Designing a minibinder for a Sel1 repeat protein

The target is a Sel1 repeat protein from Kingella negevensis: MKMRAILLAGLMVSSTFTYADKQFTEAEVHEYRQMMQEVGEDWRADNSKAAFAKVKILAKKGFPEAQYILGTLYHDGEGTEANKAQATIWYRKAINQSTNPQIATLAREALTDLEQNRQ

The starting binder is: DEFSEEEILEIMKEVLKEEGFSDLFKEVIEENKHALAELFRNPDVTERDLEMFFDFVLAIFYRYARKLGVKDTDGGEDELRRFFRAVFRRLA

Computed backbone of the complex, before any changes:
Amino acid sequence: MKMRAILLAGLMVSSTFTYADKQFTEAEVHEYRQMMQEVGEDWRADNSKAAFAKVKILAKKGFPEAQYILGTLYHDGEGTEANKAQATIWYRKAINQSTNPQIATLAREALTDLEQNRQ
Amino acid sequence: DEFSEEEILEIMKEVLKEEGFSDLFKEVIEENKHALAELFRNPDVTERDLEMFFDFVLAIFYRYARKLGVKDTDGGEDELRRFFRAVFRRLA
């Protein structure tokens, strides 16, 4: 598909945003990218509580990537006390984000595992 | 025109056979393979979608490194860019 080739070139050269007509403004997407990079750096620096705090901010803003991650942090007790009720809430929020089927797939798998006590 | 999930999973598997992908990176891809396949098989995916998912996967890579005690992660971003490029080249 020609669109995929165009997207590859754009992704690898620039972070310039184009119209994608999703639920987030350009400013919100810029904030997500900056904070998600900081979350990664927090984990590189073994700063689990700092990463948790930033993920929680992004999850409350409605980013499904962060909602899924927050669910897993509560599930695993990483940077916070383990809390299955909170994990369930955040997984369900990520699943209900119709604009991100990739994350919904991950969140459904995680919620199924949590409810079946497989972990 | 459209790829099945299984076709995408096979393409991803073939890309990972190339040299230069760490065991940590391969584990991160395996844990996220269905979400990645959903992303790669979607003909309507936007640059914004790709950039946001890329940053998500990279953060997960650093999280796994921390959990496993792997300290040398400087190549993780380059591994992820190379992986995305290699998959998309096979889809074009």

All structures and binding effects here are computed predictions, not measurements.

Problem: Is the binder predicted to bind better or worse with serine in place of its Phe53, leucine in place of Ala59, histidine in place of Tyr62 and serine in place of Asp74?

Solution: Far worse, by prediction, so the starting binder remains the working design. The original residues pack against target Gln102, Ile103, Met36, Trp43 and Gly40 and form a salt bridge with Arg44. The mutant cannot be placed reliably, leaving the responsible replacement unknown.

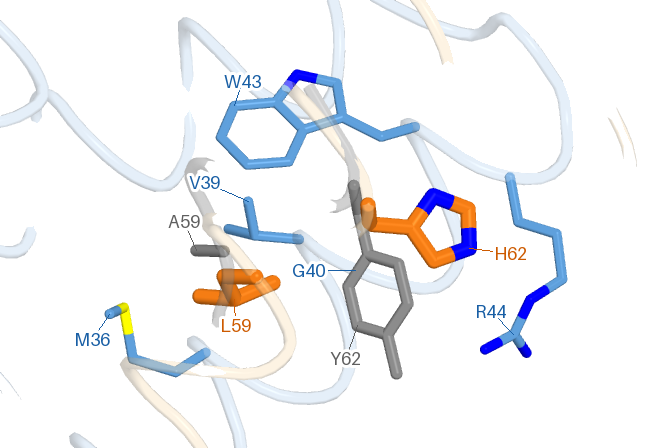
Leucine and histidine replace binder Ala59 and Tyr62 near target Met36, Trp43 and Arg44, with old side chains gray, new ones orange and target residues blue. These views use one predicted model apiece and draw its polar contacts as dashes; only those that persist from model to model count as bonds in the text.

Problem: Is a mutant with methionine in place of Phe53, glutamine in place of Asp55, tryptophan in place of Thr73 and tyrosine in place of Phe84 modelled as a stronger or weaker binder than the working design?

Solution: A much weaker one, as modelled. Neutral Gln55 loses the salt bridge to target Arg33, and Trp73 loses the hydrogen bond to target Arg44. The binder shifts, and its residue 53 leaves target Gln102 and Ile103 for Ser14 and Phe17.

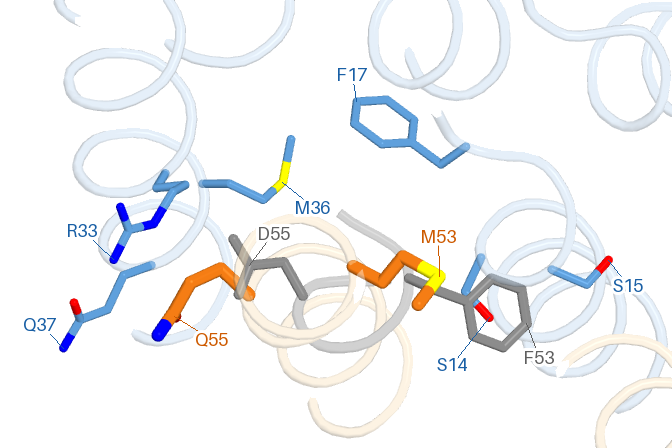
Methionine and glutamine replace binder Phe53 and Asp55 near target Phe17, Arg33 and Met36.

Problem: Would you expect isoleucine in place of Met12, glycine in place of Ala35, valine in place of Glu38 and arginine in place of Phe88 to help this binder engage the target?

Solution: No, they are predicted to hinder it greatly. The binder sits differently, losing the packing of its residues 35 and 38 around target Gln102, and of residue 88 against target Arg4 and Leu8. No single replacement can be blamed.

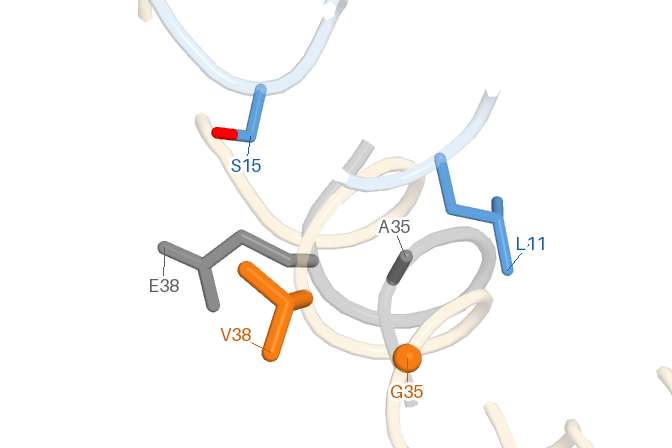
Glycine and valine replace binder Ala35 and Glu38 near target Leu11 and Ser15.

Problem: Is the binder expected to hold on as well with glutamine in place of Leu39, glutamate in place of Thr46 and isoleucine in place of Leu91?

Solution: No, its predicted hold is far weaker. The binder moves, and Gln39 trades packing against target Gln102 for hydrogen bonds to Ser15 and Thr18. The other replaced positions lose target Ala20 and Arg4, and the new bonds apparently fail to compensate.

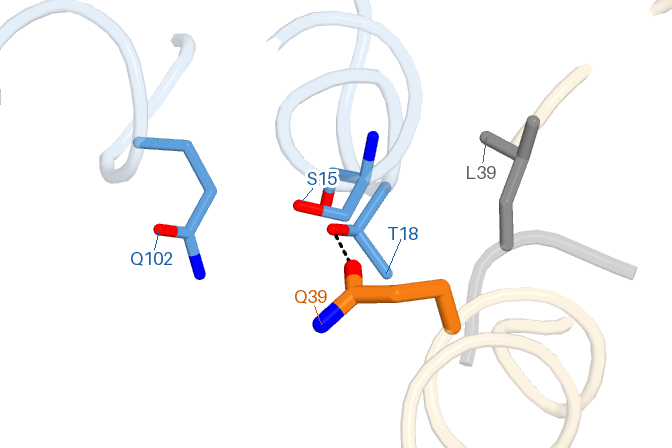
Glutamine replaces binder Leu39, shown with target Ser15, Thr18 and Gln102.

Problem: Is the binder predicted to bind better or worse with glutamate in place of Lys17, phenylalanine in place of Leu39, alanine in place of Glu51 and lysine in place of Arg66?

Solution: Better, by prediction, and this mutant becomes the working design. Phe39 still lies against target Gln102, perhaps offering it a broader surface. Ala51 touches target Arg33 without the former salt bridge, while Lys66 preserves the bridges to target Asp46 and Glu78. Binder residue 17 makes no lasting contact. The gain belongs to the set as a whole.

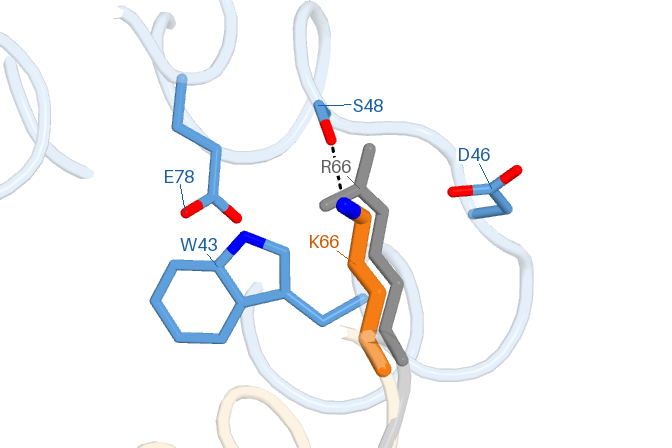
Lysine replaces binder Arg66 near target Trp43, Asp46, Ser48 and Glu78.

Problem: Is computed binding stronger or weaker with lysine in place of binder Arg41, arginine in place of both Lys66 and Lys67, and alanine in place of Arg85?

Solution: Neither; predicted binding is similar, and the working design stays. Arg67 loses the bridge to target Asp76, and Ala85 leaves target Leu8. Although the binder shifts, Arg66 keeps the bridges to target Asp46 and Glu78, suggesting that either positive side chain suits this acidic patch.

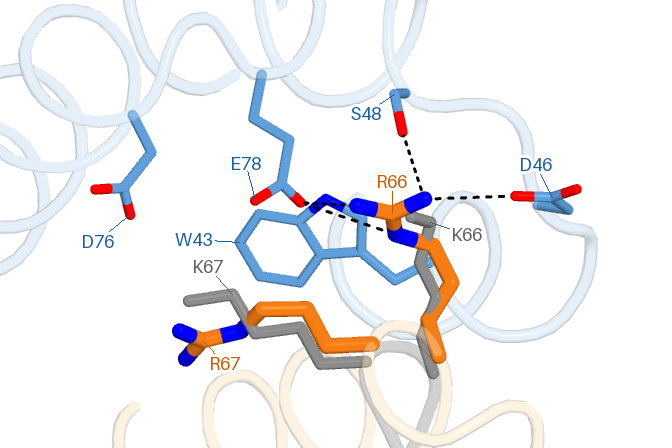
Arginines replace binder Lys66 and Lys67 near target Asp46, Asp76 and Glu78.

Problem: Are tyrosine in place of Arg48, histidine in place of Met52 and isoleucine in place of Arg81 expected to help the binder engage?

Solution: No, computed engagement falls sharply. Tyr48 retains contact with target Tyr19 and Val29, and Ile81 loses only a glancing touch. His52 gains a hydrogen bond to target Glu65 but loses Val29. Flexible, nonpolar methionine may better suit the surface formed by target Val29, Tyr32 and Phe63.

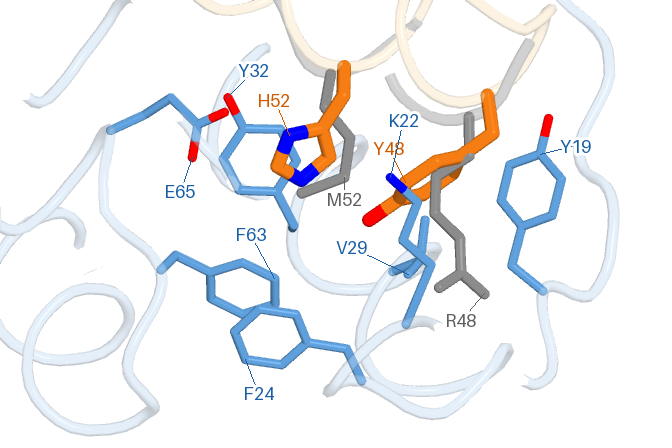
Tyrosine and histidine replace binder Arg48 and Met52 near target Val29, Tyr32, Phe63 and Glu65.

Problem: Does the binder keep its modelled hold with phenylalanine in place of Asn32, histidine in place of Ala59, valine in place of Arg85 and isoleucine in place of Phe88?

Solution: No, it is predicted to hold far less well, although Phe32 packs against target Leu106 and His59 hydrogen-bonds to the backbone of target Met36. Binder Met52 loses its backbone hydrogen bond to target Tyr32, and binder Ile60 leaves target Ile69. The bulkier histidine may nudge their shared helix out of place.

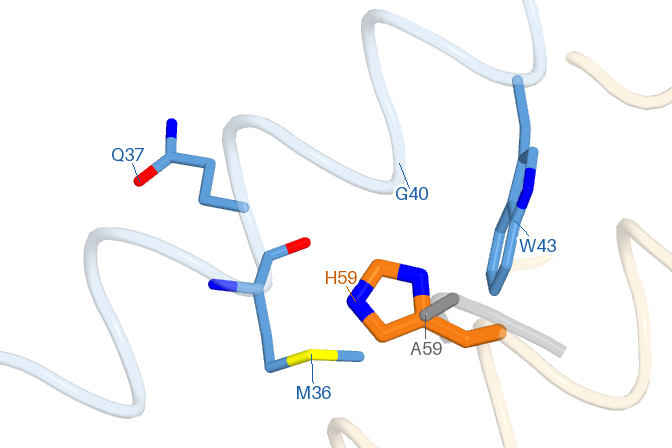
Histidine replaces binder Ala59 near target Met36, Gly40 and Trp43.

Problem: Is the binder predicted to bind better or worse with isoleucine in place of Val45, and arginine in place of both Lys66 and Phe88?

Solution: Neither; binding is expected to be similar, so these are not kept. Arg66 again bridges to target Asp46 and Glu78. The other positions lose their packing against target Arg4, Leu7 and Leu11, suggesting that those contacts contribute little.

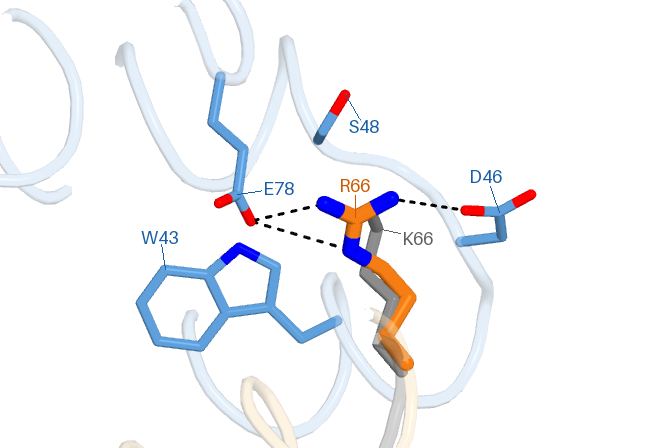
Arginine replaces binder Lys66 near target Trp43, Asp46 and Glu78.

Problem: Is a binder with glutamate in place of Phe39, aspartate in place of Glu47 and isoleucine in place of Arg81 expected to be stronger or weaker?

Solution: Much weaker, by prediction. The binder shifts, and its shorter Asp47 loses target Leu7 and Phe17. Glu39 hydrogen-bonds to target Gln102 instead of packing against it. Together with the earlier glutamine mutant, this hints that binder position 39 prefers a nonpolar side chain.

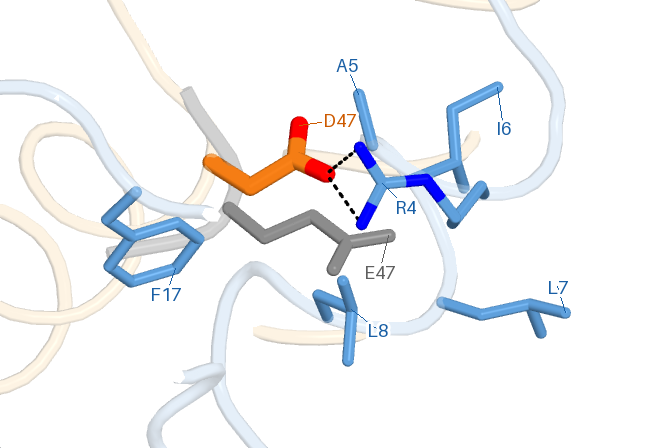
Aspartate replaces binder Glu47 near target Leu7 and Phe17.

Problem: Would you expect valine in place of Ala51, glutamine in place of Phe53, and tryptophan in place of both Met52 and Lys66 to help the binder?

Solution: No, predicted engagement is far poorer, and no dependable arrangement emerges. Tryptophan cannot reproduce lysine's salt bridges to target Asp46 and Glu78, and it may be too large for methionine's site beside target Tyr32.

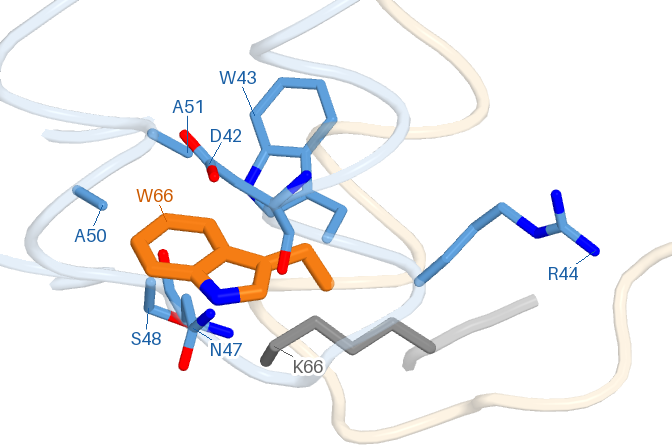
Tryptophan replaces binder Lys66, overlaid on the earlier pose near target Trp43 and Ser48.

Problem: Is the binder expected to hold on as well with lysine in place of Glu2, asparagine in place of Arg48, glutamate in place of Asp55 and phenylalanine in place of Leu91?

Solution: No, its computed hold is much weaker. In the working design, Arg48 meets target Tyr19 and Val29, and Asp55 pairs with target Arg33. Glutamate keeps that charge but adds length. With the mutant's placement uncertain, contacts cannot explain the loss.

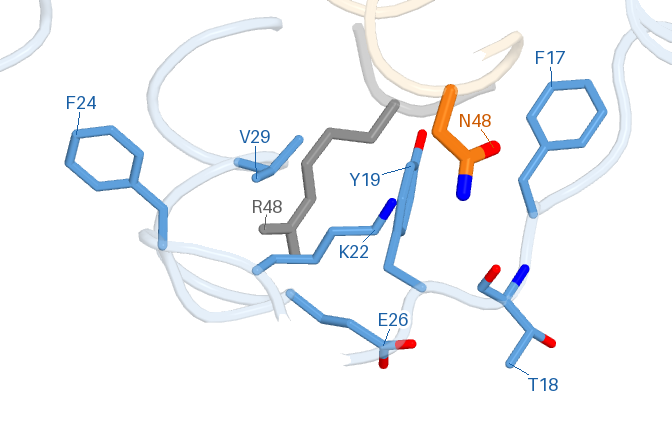
Asparagine replaces binder Arg48, overlaid on the earlier pose near target Tyr19, Lys22 and Val29.

Problem: Is the binder predicted to bind better or worse with tryptophan in place of Phe40, Thr73 and Asp74, and glutamine in place of Leu91?

Solution: Far worse, by prediction, with no trustworthy placement. Binder Thr73 and Asp74 offer target Arg44 a hydrogen bond and a salt bridge, and bulky, uncharged rings are probably poor substitutes in this loop.

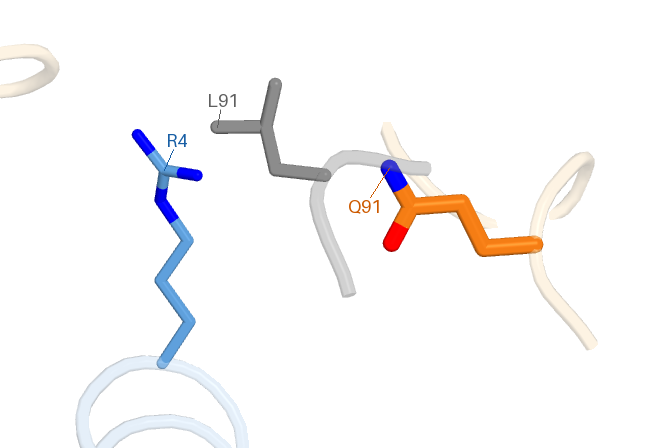
Glutamine replaces binder Leu91, overlaid on the earlier pose near target Arg4.

Problem: Is computed binding stronger or weaker with lysine in place of both binder His34 and Arg41, glutamate in place of Ala51 and arginine in place of Phe88?

Solution: Much weaker, as modelled. Glu51 restores its salt bridge to target Arg33, but the other new residues make no stable contact. The binder shifts, and its Ala35 and Glu38 lose packing around target Pro101, Gln102 and Leu106, which may outweigh the bridge.

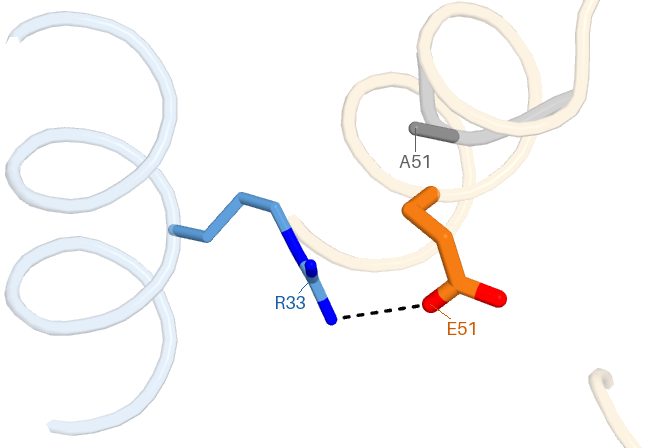
Glutamate replaces binder Ala51 beside target Arg33.

Problem: Are leucine in place of Phe25, asparagine in place of His34 and valine in place of Glu38 expected to help the binder engage?

Solution: Yes, they are predicted to help, and all join the working design. Asn34 hydrogen-bonds to target Glu109, which histidine only grazes. Val38 keeps the packing against target Pro101 and Gln102 but drops a hydrogen bond to Thr105, while binder residue 25 stays off the interface. The new bond may contribute, though no mutant isolates it.

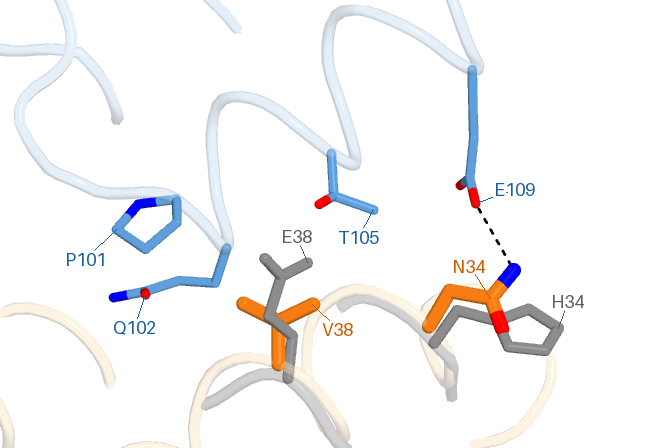
Valine and asparagine replace binder Glu38 and His34 near target Pro101, Gln102 and Glu109.

Problem: Does the binder keep its modelled hold with glycine in place of Ala35, glutamate in place of Arg48 and isoleucine in place of Leu50?

Solution: Yes, about equally by prediction, so the working design is unchanged. Glu48 turns a like-charge encounter with target Lys22 into a salt bridge, and Ile50 reaches target Leu7. Gly35, however, only brushes target Gln102 and Leu106, so gains and losses may cancel.

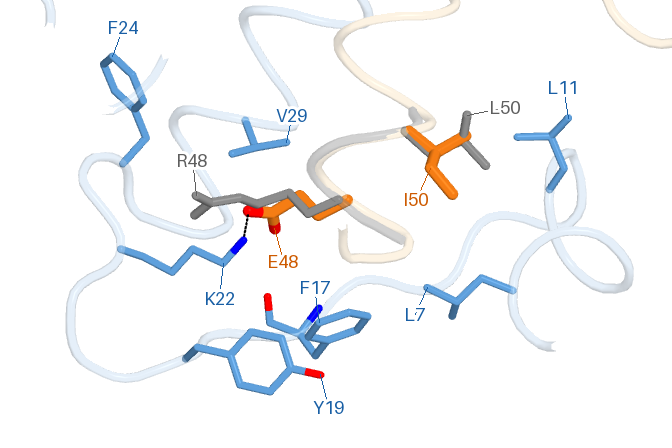
Glutamate and isoleucine replace binder Arg48 and Leu50 near target Leu7, Lys22 and Val29.

Problem: Is the binder predicted to bind better or worse with lysine in place of Phe56, valine in place of Ala59 and tryptophan in place of Arg63?

Solution: Far worse, as computed, and its position is uncertain. Lysine probably suits the nonpolar site around target Tyr68, Ile69, Ile103 and Leu106 poorly, and tryptophan lacks the charge that pairs arginine with target Asp76 and Glu78.

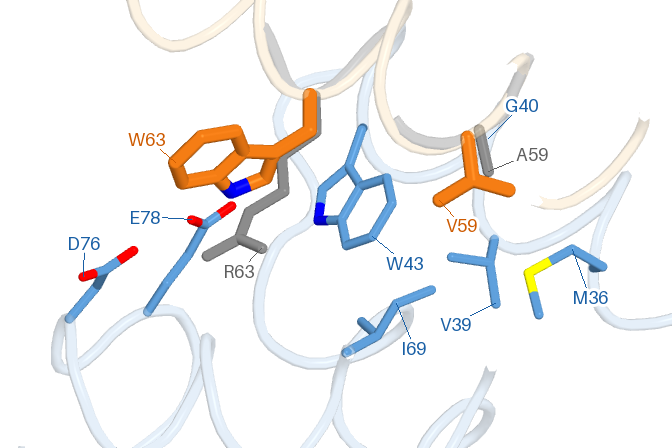
Tryptophan and valine replace binder Arg63 and Ala59, overlaid on the earlier pose near target Trp43, Asp76 and Glu78.

The best design carries Glu17, Leu25, Asn34, Val38, Phe39, Ala51 and Lys66. Its interface is confidently modelled, and it is predicted to bind far better than the start: DEFSEEEILEIMKEVLEEEGFSDLLKEVIEENKNALAVFFRNPDVTERDLAMFFDFVLAIFYRYAKKLGVKDTDGGEDELRRFFRAVFRRLA

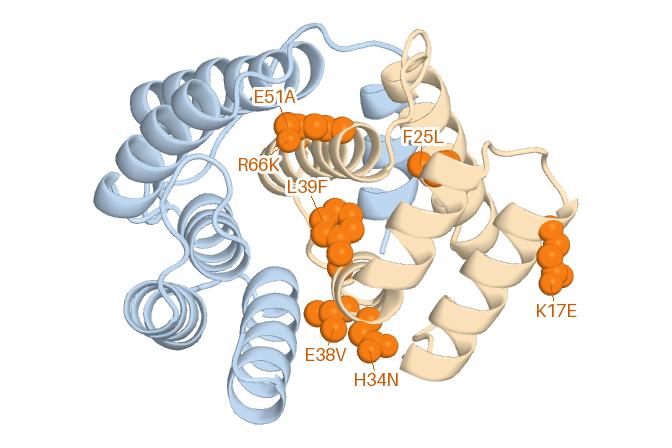
The final complex has the target pale blue, the binder pale orange and the changed side chains as orange spheres.

The predictions favor an interface built on the binder's third helix, although grouped replacements make each preference an inference. Nonpolar Met52 and Phe56 cover the target's patches around Tyr32 and Ile69, and small Ala59 fits against target Met36 and Trp43. Complementary charges surround them: binder Asp55 and Asp74 meet target Arg33 and Arg44, while positive side chains at binder positions 63 and 66 face target Asp46, Asp76 and Glu78. Around target Gln102, the predictions favor nonpolar binder residues at 38, 39 and 53, with Asn34 nearby donating a hydrogen bond to target Glu109.

They disfavor mutants that put charge at binder position 56, polar groups at 39 or 53, extra bulk at 52 or 59, or large rings at 63, 66, 73 or 74. An added hydrogen bond or salt bridge does not reliably improve predicted binding when existing packing is lost.